# A nanobody against stage V sporulation protein G

The starting design is a nanobody that sits against a helix of its target, stage V sporulation protein G from Nitrospinota, and reaches a nearby strand. Nothing here has been assayed: all structures and effects on binding are computed.

Target sequence: MTITEVKIYPFDSGEPDSSLRAFADVTLEQTILLKGFRILAAKNGGLFVGFPSRKGKDGKFYDMVEIKSVDLQSNLKSAILAAYRVYS

Starting nanobody: ELQLVESGGGLVQAGGSLTVSCAASGRTISNDVMGWSRQAPGKERELVAVILSNGLTAYADTVKGRFTISRDNAKNTLYLQMNSLKPEDTAMYYCAAIYPDEPGRDYWGQGTQVTVSG

Predicted complex (target, then binder):
Amino acid sequence: MTITEVKIYPFDSGEPDSSLRAFADVTLEQTILLKGFRILAAKNGGLFVGFPSRKGKDGKFYDMVEIKSVDLQSNLKSAILAAYRVYS
Amino acid sequence: ELQLVESGGGLVQAGGSLTVSCAASGRTISNDVMGWSRQAPGKERELVAVILSNGLTAYADTVKGRFTISRDNAKNTLYLQMNSLKPEDTAMYYCAAIYPDEPGRDYWGQGTQVTVSG
């Protein structure tokens, strides 16, 4: 399963403690658009990816998409973060 | 240990074209995320192009449509084709092995100077 496009949407909340840096939308096989990945900063200078999620009534976030392939999951994270780093 | 050696830089007139190359040794780069960064005098280093192991590419808006990153896995070599060069493209260009989730782990070569006049 091939990633065919990544689009980055920068986000600045204006709050100094916010870890959220951007959103990403990913197209698979030129056919399936997964929307709402998040690019998050760790305090150690690292970056990580949040999967599309919804807020439950309890205020917690629950993933809407689960990628069962370890290789595809790794490729998604790498593609999103590489695109973000070039964008910024 | 990985070593990256850039070459092909030089002086070129505005509107011209230039290809810079990066020879990798010590290990193969075919499964790596690779990129080109540049640093102009008095400015921060910026990542302008990346290529993933599957061949997907991404570019900074400032170079999109003018620059093309490519990799020849058989030669263990990364390229940057630069077209429609502008004076603001003048910079030291660095080949890089990129760790997308850990920017502090990125590894750069020594760089090759590109100077665009006119």

Numbering runs sequentially along each chain and follows no antibody scheme. On the target helix, the binder's framework residue Leu47 rests against Arg85 and Val86, while in CDR2 Val50 covers Ala82 and Val86 and Leu52 meets Ala79. From CDR3, Pro100 lies on target Ser78, Leu81 and Ala82, and Tyr99, Pro103 and Asp106 gather around target Arg85. Binder Asp101 makes a backbone-to-backbone hydrogen bond with the target's own Leu47, in the strand.

## 1. A58F and P103D

Binder Ala58 grazes target Ala83 and Val86, and Pro103 leans on target Arg85. The edits A58F and P103D yield a binder predicted to grip the target far less firmly than the starting design. No reliable pose emerges. Losing the proline ring may loosen CDR3 beside the arginine, although this mutant cannot separate the two edits.

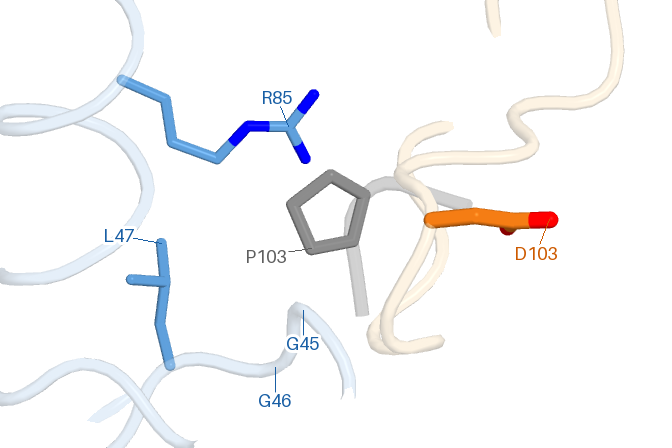
P103D is laid onto the earlier design's pose, with the old side chain gray, the new one orange, and target Gly45, Gly46, Leu47 and Arg85 blue. Throughout, dashed lines are the polar contacts of just the one model drawn; only those that persist from model to model count as bonds in the text.

## 2. I98F and D106E

Binder Ile98 brushes target Arg85, with which Asp106 forms a salt bridge. If I98F and D106E are introduced, the predicted verdict for binding is severe impairment. The mutant cannot be placed with confidence. Glutamate keeps the charge, so its extra length may misalign the bridge, or the phenyl ring may crowd the loop.

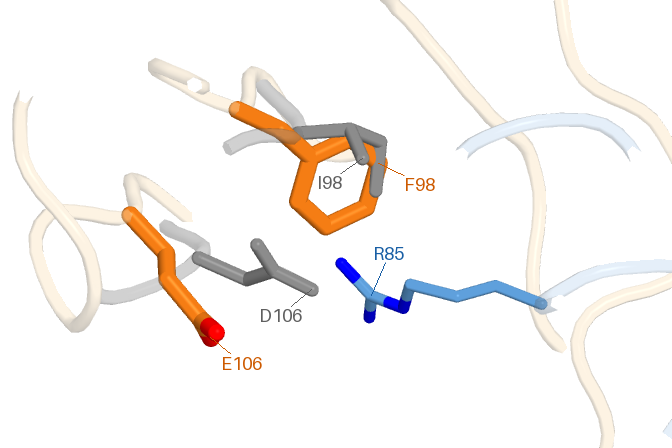
I98F and D106E are overlaid on the earlier pose beside target Arg85.

## 3. Y99D and P103D

Both edited residues engage target Arg85, Tyr99 by a backbone hydrogen bond and Pro103 by packing. Predicted binding with Y99D and P103D worsens sharply, and the pose is uncertain. Aspartates might seem natural partners for arginine, but their charge apparently cannot make up for two rings that may shape the loop.

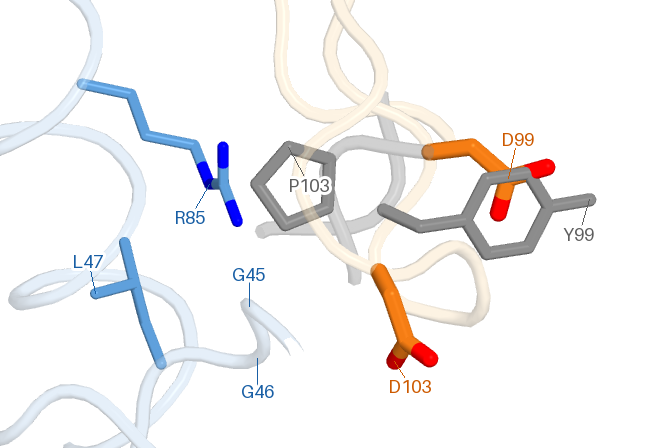
Y99D and P103D appear with target Gly45, Gly46, Leu47 and Arg85.

## 4. V33L and D101W

Val33, in CDR1, just reaches target Ala82, while Asp101 bonds to the backbone of target Leu47. Assessed for binding, the V33L and D101W mutant is predicted to bind much less strongly than the starting design. It has no dependable pose. A backbone bond needs no particular side chain, but bulky tryptophan could keep the two chains from approaching.

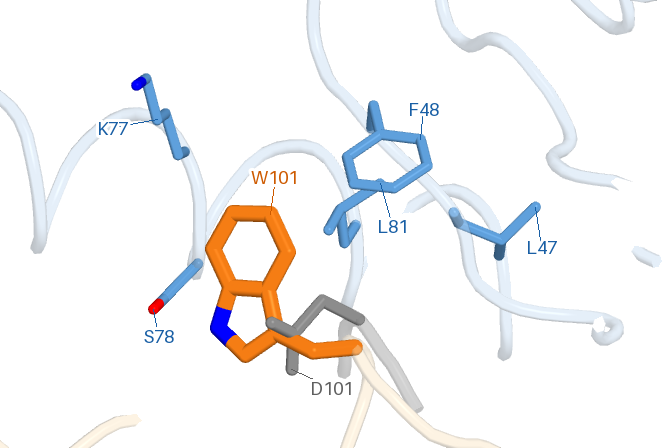
D101W is shown among target Leu47, Phe48, Lys77, Ser78 and Leu81.

## 5. V33I and V50I

Binder Val33 skims target Ala82, and Val50 sits on Ala82 and Val86. V33I and V50I yield a binder expected to grip less firmly than the starting design. Ile50 keeps the same partners, while Ile33 now skims target Ser78. The contacts do not explain the loss, though the added carbons may fit awkwardly.

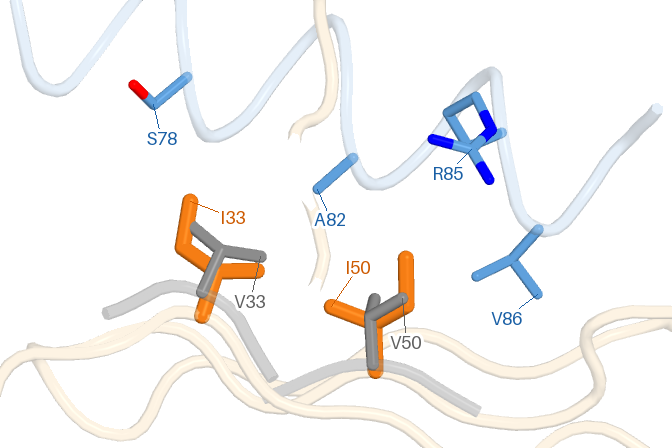
V33I and V50I are drawn with target Ser78, Ala82, Arg85 and Val86.

## 6. L56D and Y59F

In CDR2, Leu56 lightly touches target Ile3 and Thr4, as Tyr59 does Val86. If L56D and Y59F are introduced, the computed verdict is a large impairment of binding. No trustworthy pose results. Y59F removes only a hydroxyl, so the likelier cause is a charge placed beside the nonpolar Ile3.

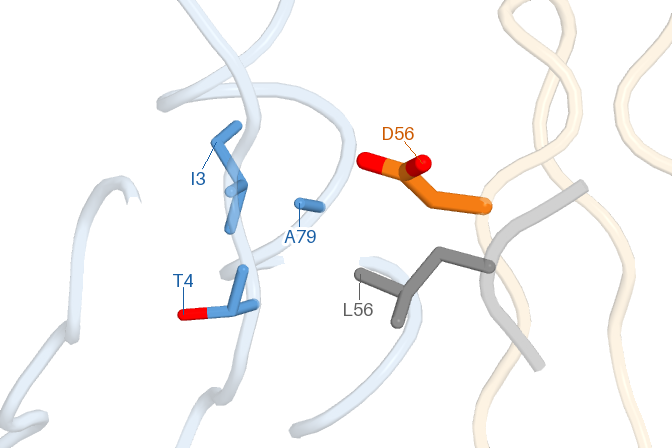
L56D appears with target Ile3, Thr4 and Ala79.

## 7. N54S and Y59L

Binder Asn54 has no lasting contact with the target, and Tyr59 only brushes target Val86. Predicted binding with N54S and Y59L improves, and this mutant becomes the best design so far. Ser54 still has no steady partner and Leu59 still brushes Val86, but the unedited Leu56 now settles against target Ile3. One or both edits may help indirectly by adjusting CDR2.

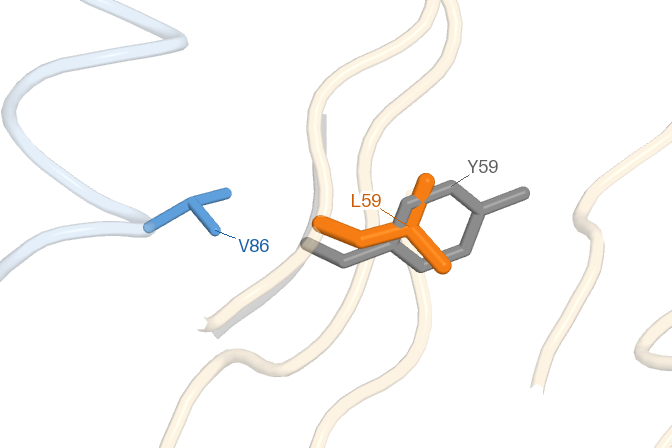
Y59L is shown beside target Val86.

## 8. I98A and D101Y

Binder Ile98 lies at the fringe of target Arg85, and Asp101 pairs with the backbone of target Leu47. The I98A and D101Y mutant is predicted to bind far less strongly than the best design so far. Its placement is unresolved. As with tryptophan, an aromatic ring at 101 may be too large, and trimming Ile98 could also undermine the loop.

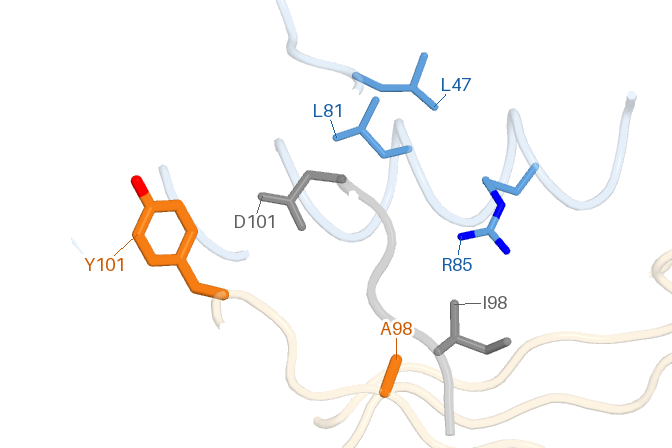
I98A and D101Y are laid onto the earlier pose with target Leu47, Leu81 and Arg85.

## 9. V50S and Y99H

Binder Val50 covers target Ala82 and Val86, and Tyr99 makes a backbone hydrogen bond to Arg85. V50S and Y99H yield a binder modelled to grip far less firmly than the best design so far. No convincing pose is found. Small, polar serine probably covers the nonpolar helix face poorly, though histidine may share the blame.

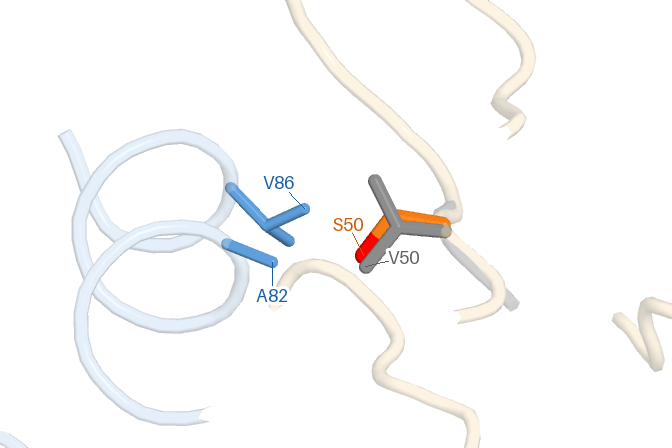
V50S is overlaid on the earlier pose beside target Ala82 and Val86.

## 10. L56K and P103Q

Binder Leu56 rests on target Ile3, and Pro103 on Arg85. If L56K and P103Q are introduced, the expected verdict for binding is heavy impairment. The pose is in doubt. Both edits exchange a nonpolar side chain for a flexible polar one, plausibly weakening the packing in two places.

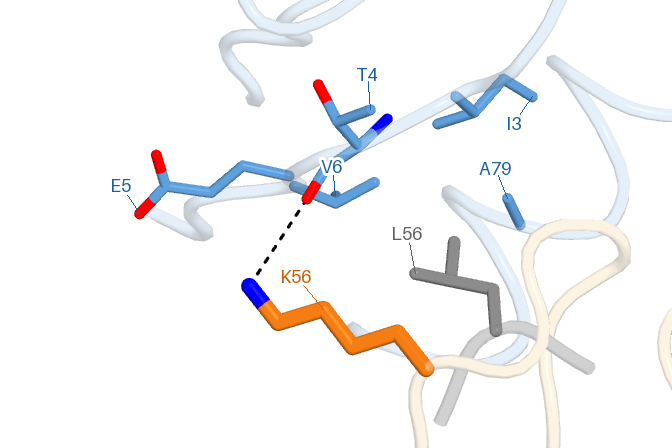
L56K is drawn with target Ile3, Thr4, Glu5, Val6 and Ala79.

## 11. L56V and P103I

The same binder residues, Leu56 against target Ile3 and Pro103 against Arg85, now receive nonpolar replacements. Computed binding with L56V and P103I worsens greatly, leaving no reliable pose. Hydrophobicity alone seems insufficient: the reach of leucine, the backbone constraint of proline, or both may matter.

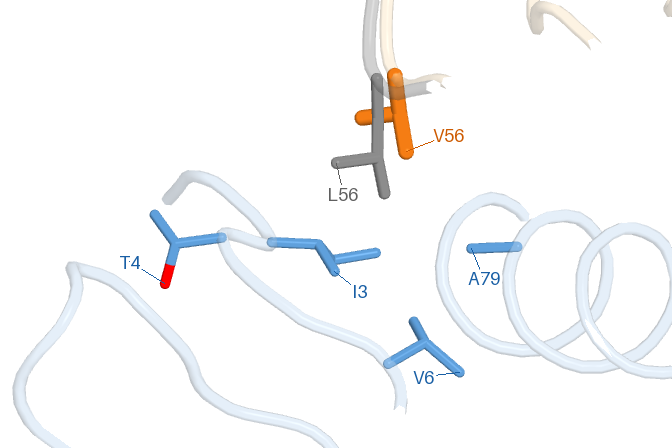
L56V appears with target Ile3, Thr4, Val6 and Ala79.

## 12. L56N and P100Y

Binder Leu56 meets target Ile3, while Pro100 nestles against Leu81 and Ala82. Assessed against the target, the L56N and P100Y mutant is predicted to bind much less strongly than the best design so far. Its contacts cannot be read with confidence. Tyrosine may overfill the space that proline occupies, and asparagine is a poor match for isoleucine.

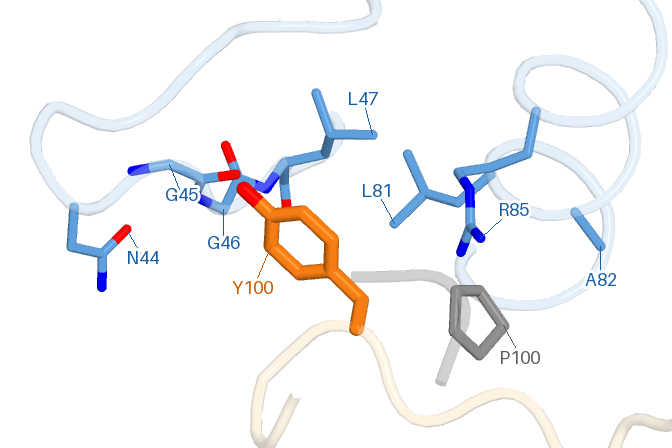
P100Y is laid onto the earlier pose among target residues including Leu47, Leu81, Ala82 and Arg85.

## 13. L56E and L59Y

Binder Leu56 lies against target Ile3, and Leu59 grazes Val86. L56E and L59Y yield a binder predicted to grip far less firmly than the best design so far. No clear pose emerges. Since L59Y merely restores the starting residue, suspicion falls on glutamate, another charge beside the target's isoleucine.

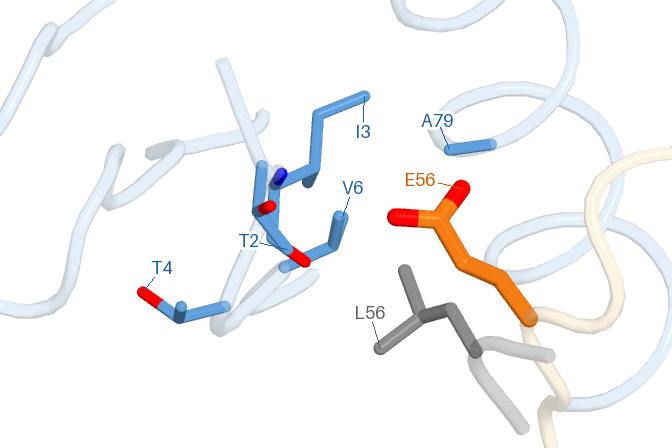
L56E is shown with target Thr2, Ile3, Thr4, Val6 and Ala79.

## 14. V50L and L56M

Binder Val50 contacts target Ala82 and Val86, and Leu56 contacts Ile3. If V50L and L56M are introduced, the modelled verdict for binding is severe impairment. Leu50 retains both partners and Met56 reaches target Ala79 as well as Ile3, but binder Ala58 loses the packing it has by now on target Ala83. The longer side chains may prop part of CDR2 away from the helix.

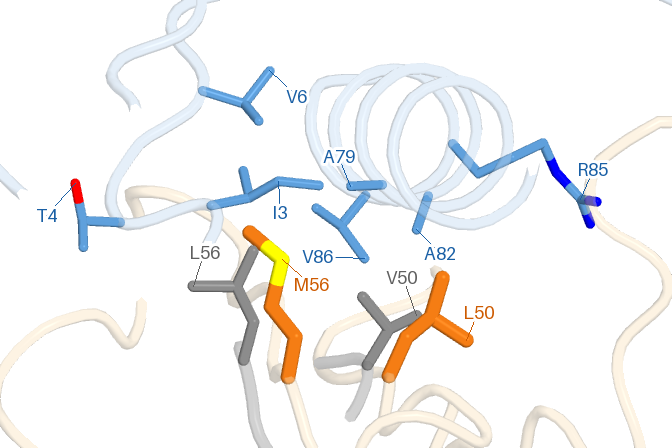
V50L and L56M appear with target residues including Ile3, Ala79, Ala82 and Val86.

## 15. A58N and L59Y

Binder Ala58 rests on target Ala83, and Leu59 just reaches Val86. Predicted binding with A58N and L59Y improves, and both edits are carried forward. Asn58 and Tyr59 keep those same contacts, which leaves the gain unexplained. The return of tyrosine in an improved design does strengthen the case against L56E in mutant 13.

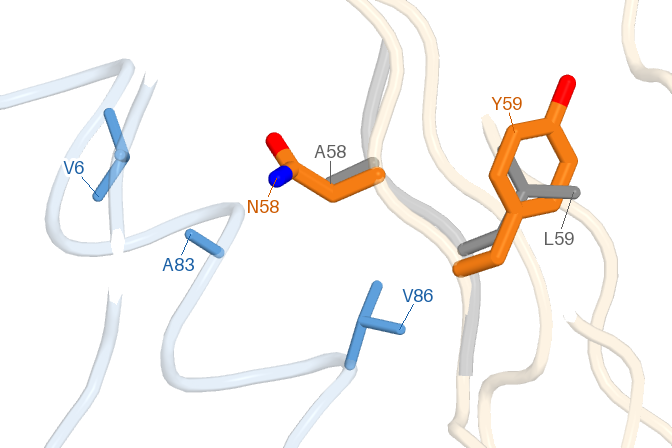
A58N and L59Y are drawn with target Val6, Ala83 and Val86.

## 16. V50F and Y59N

Binder Val50 sits on target Ala82 and Val86, and Tyr59 brushes the latter. The V50F and Y59N mutant is expected to bind far less strongly than the best design so far. It cannot be positioned reliably. A phenyl ring probably lacks room at 50, in keeping with the isoleucine and leucine mutants, although Y59N may contribute.

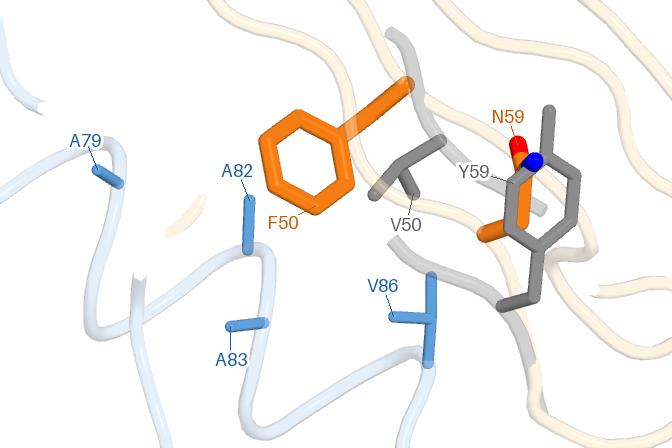
V50F and Y59N appear with target Ala79, Ala82, Ala83 and Val86.

## 17. N58F and G104S

Binder Asn58 lies against target Ala83, while Gly104 has no steady partner on the target. N58F and G104S yield a binder predicted to grip more firmly than the best design so far, and both edits are kept. Phe58 spans target Val6, Ala79, Ala82 and Ala83, whereas Ser104 makes no lasting contact.

The small alanines probably leave room for the ring to bury nonpolar surface, though an effect of serine on CDR3 cannot be excluded. Phe58 is also present in mutant 1, which suggests that P103D causes the loss there.

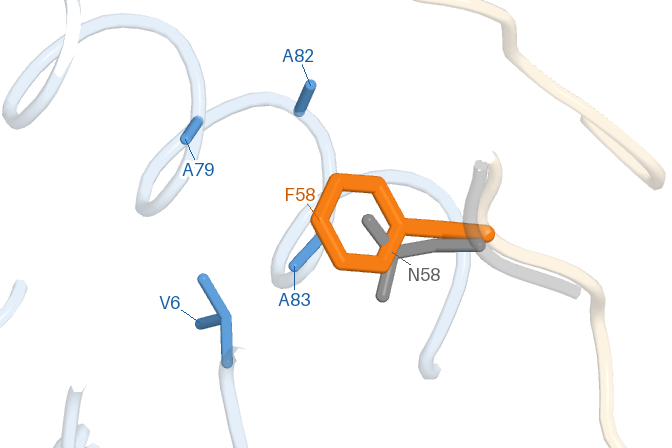
N58F is shown with target Val6, Ala79, Ala82 and Ala83.

## 18. L52Y and Y59M

Binder Leu52 rests on target Ala79, and Tyr59 skims Val86. If L52Y and Y59M are introduced, the predicted verdict for binding is a large impairment. Yet Tyr52 lies against target Ser78 and Ala79 and forms hydrogen bonds with Asn75, including its backbone, while Met59 grazes Val86 and Tyr87. These contacts do not account for the loss; the new bonds may simply fail to repay the cost of shedding water and fitting a larger ring.

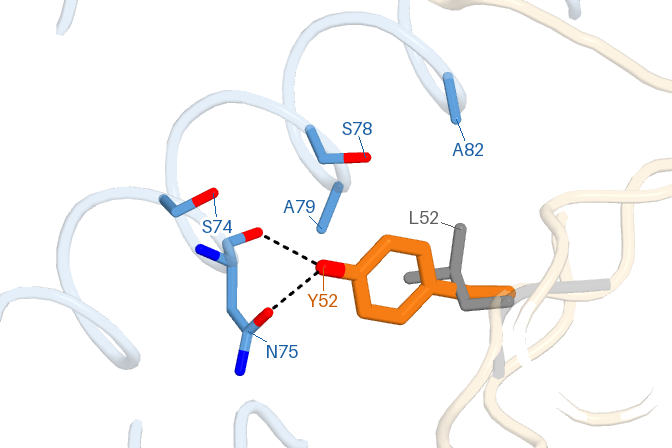
L52Y is drawn with target Ser74, Asn75, Ser78, Ala79 and Ala82.

## The resulting design

The best design overall is mutant 17, which differs from the start by N54S, A58F and G104S. It is predicted to bind far better than the starting design, and its interface is modelled with confidence.

Final nanobody: ELQLVESGGGLVQAGGSLTVSCAASGRTISNDVMGWSRQAPGKERELVAVILSSGLTFYADTVKGRFTISRDNAKNTLYLQMNSLKPEDTAMYYCAAIYPDEPSRDYWGQGTQVTVSG

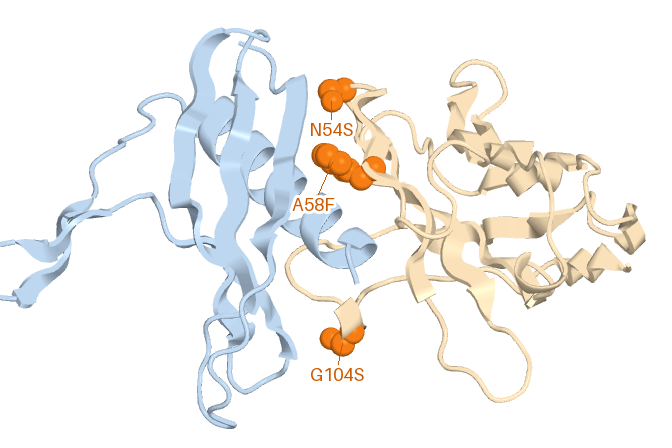
The whole final complex shows the target in pale blue and the binder in pale orange, with the side chains that differ from the start as orange spheres.

## What the target asks of a binder

The predictions favor nonpolar side chains of closely matched size along the target helix: binder Leu47 and Val50 on Val86, Leu52 on Ala79, and Pro100 on Ser78, Leu81 and Ala82. Binder Leu56 extends this surface to target Ile3. Position 58 appears to have room for an aromatic ring, with phenylalanine reaching from the helix alanines to target Val6.

They also favor keeping the contact residues of CDR3. Target Arg85 is held by the backbone hydrogen bond of Tyr99, the ring of Pro103 and the short acidic side chain of Asp106, while Asp101 ties the loop to the backbone of target Leu47. At the rim of the interface, binder position 59 accepts tyrosine or leucine.

The predictions disfavor larger or polar residues at binder position 50, replacements for Leu56 or Pro103, aromatic bulk at 52, 100 or 101, and added aspartates around target Arg85. Because every edit comes paired with another, these cautions are inferences, best supported where several mutants agree.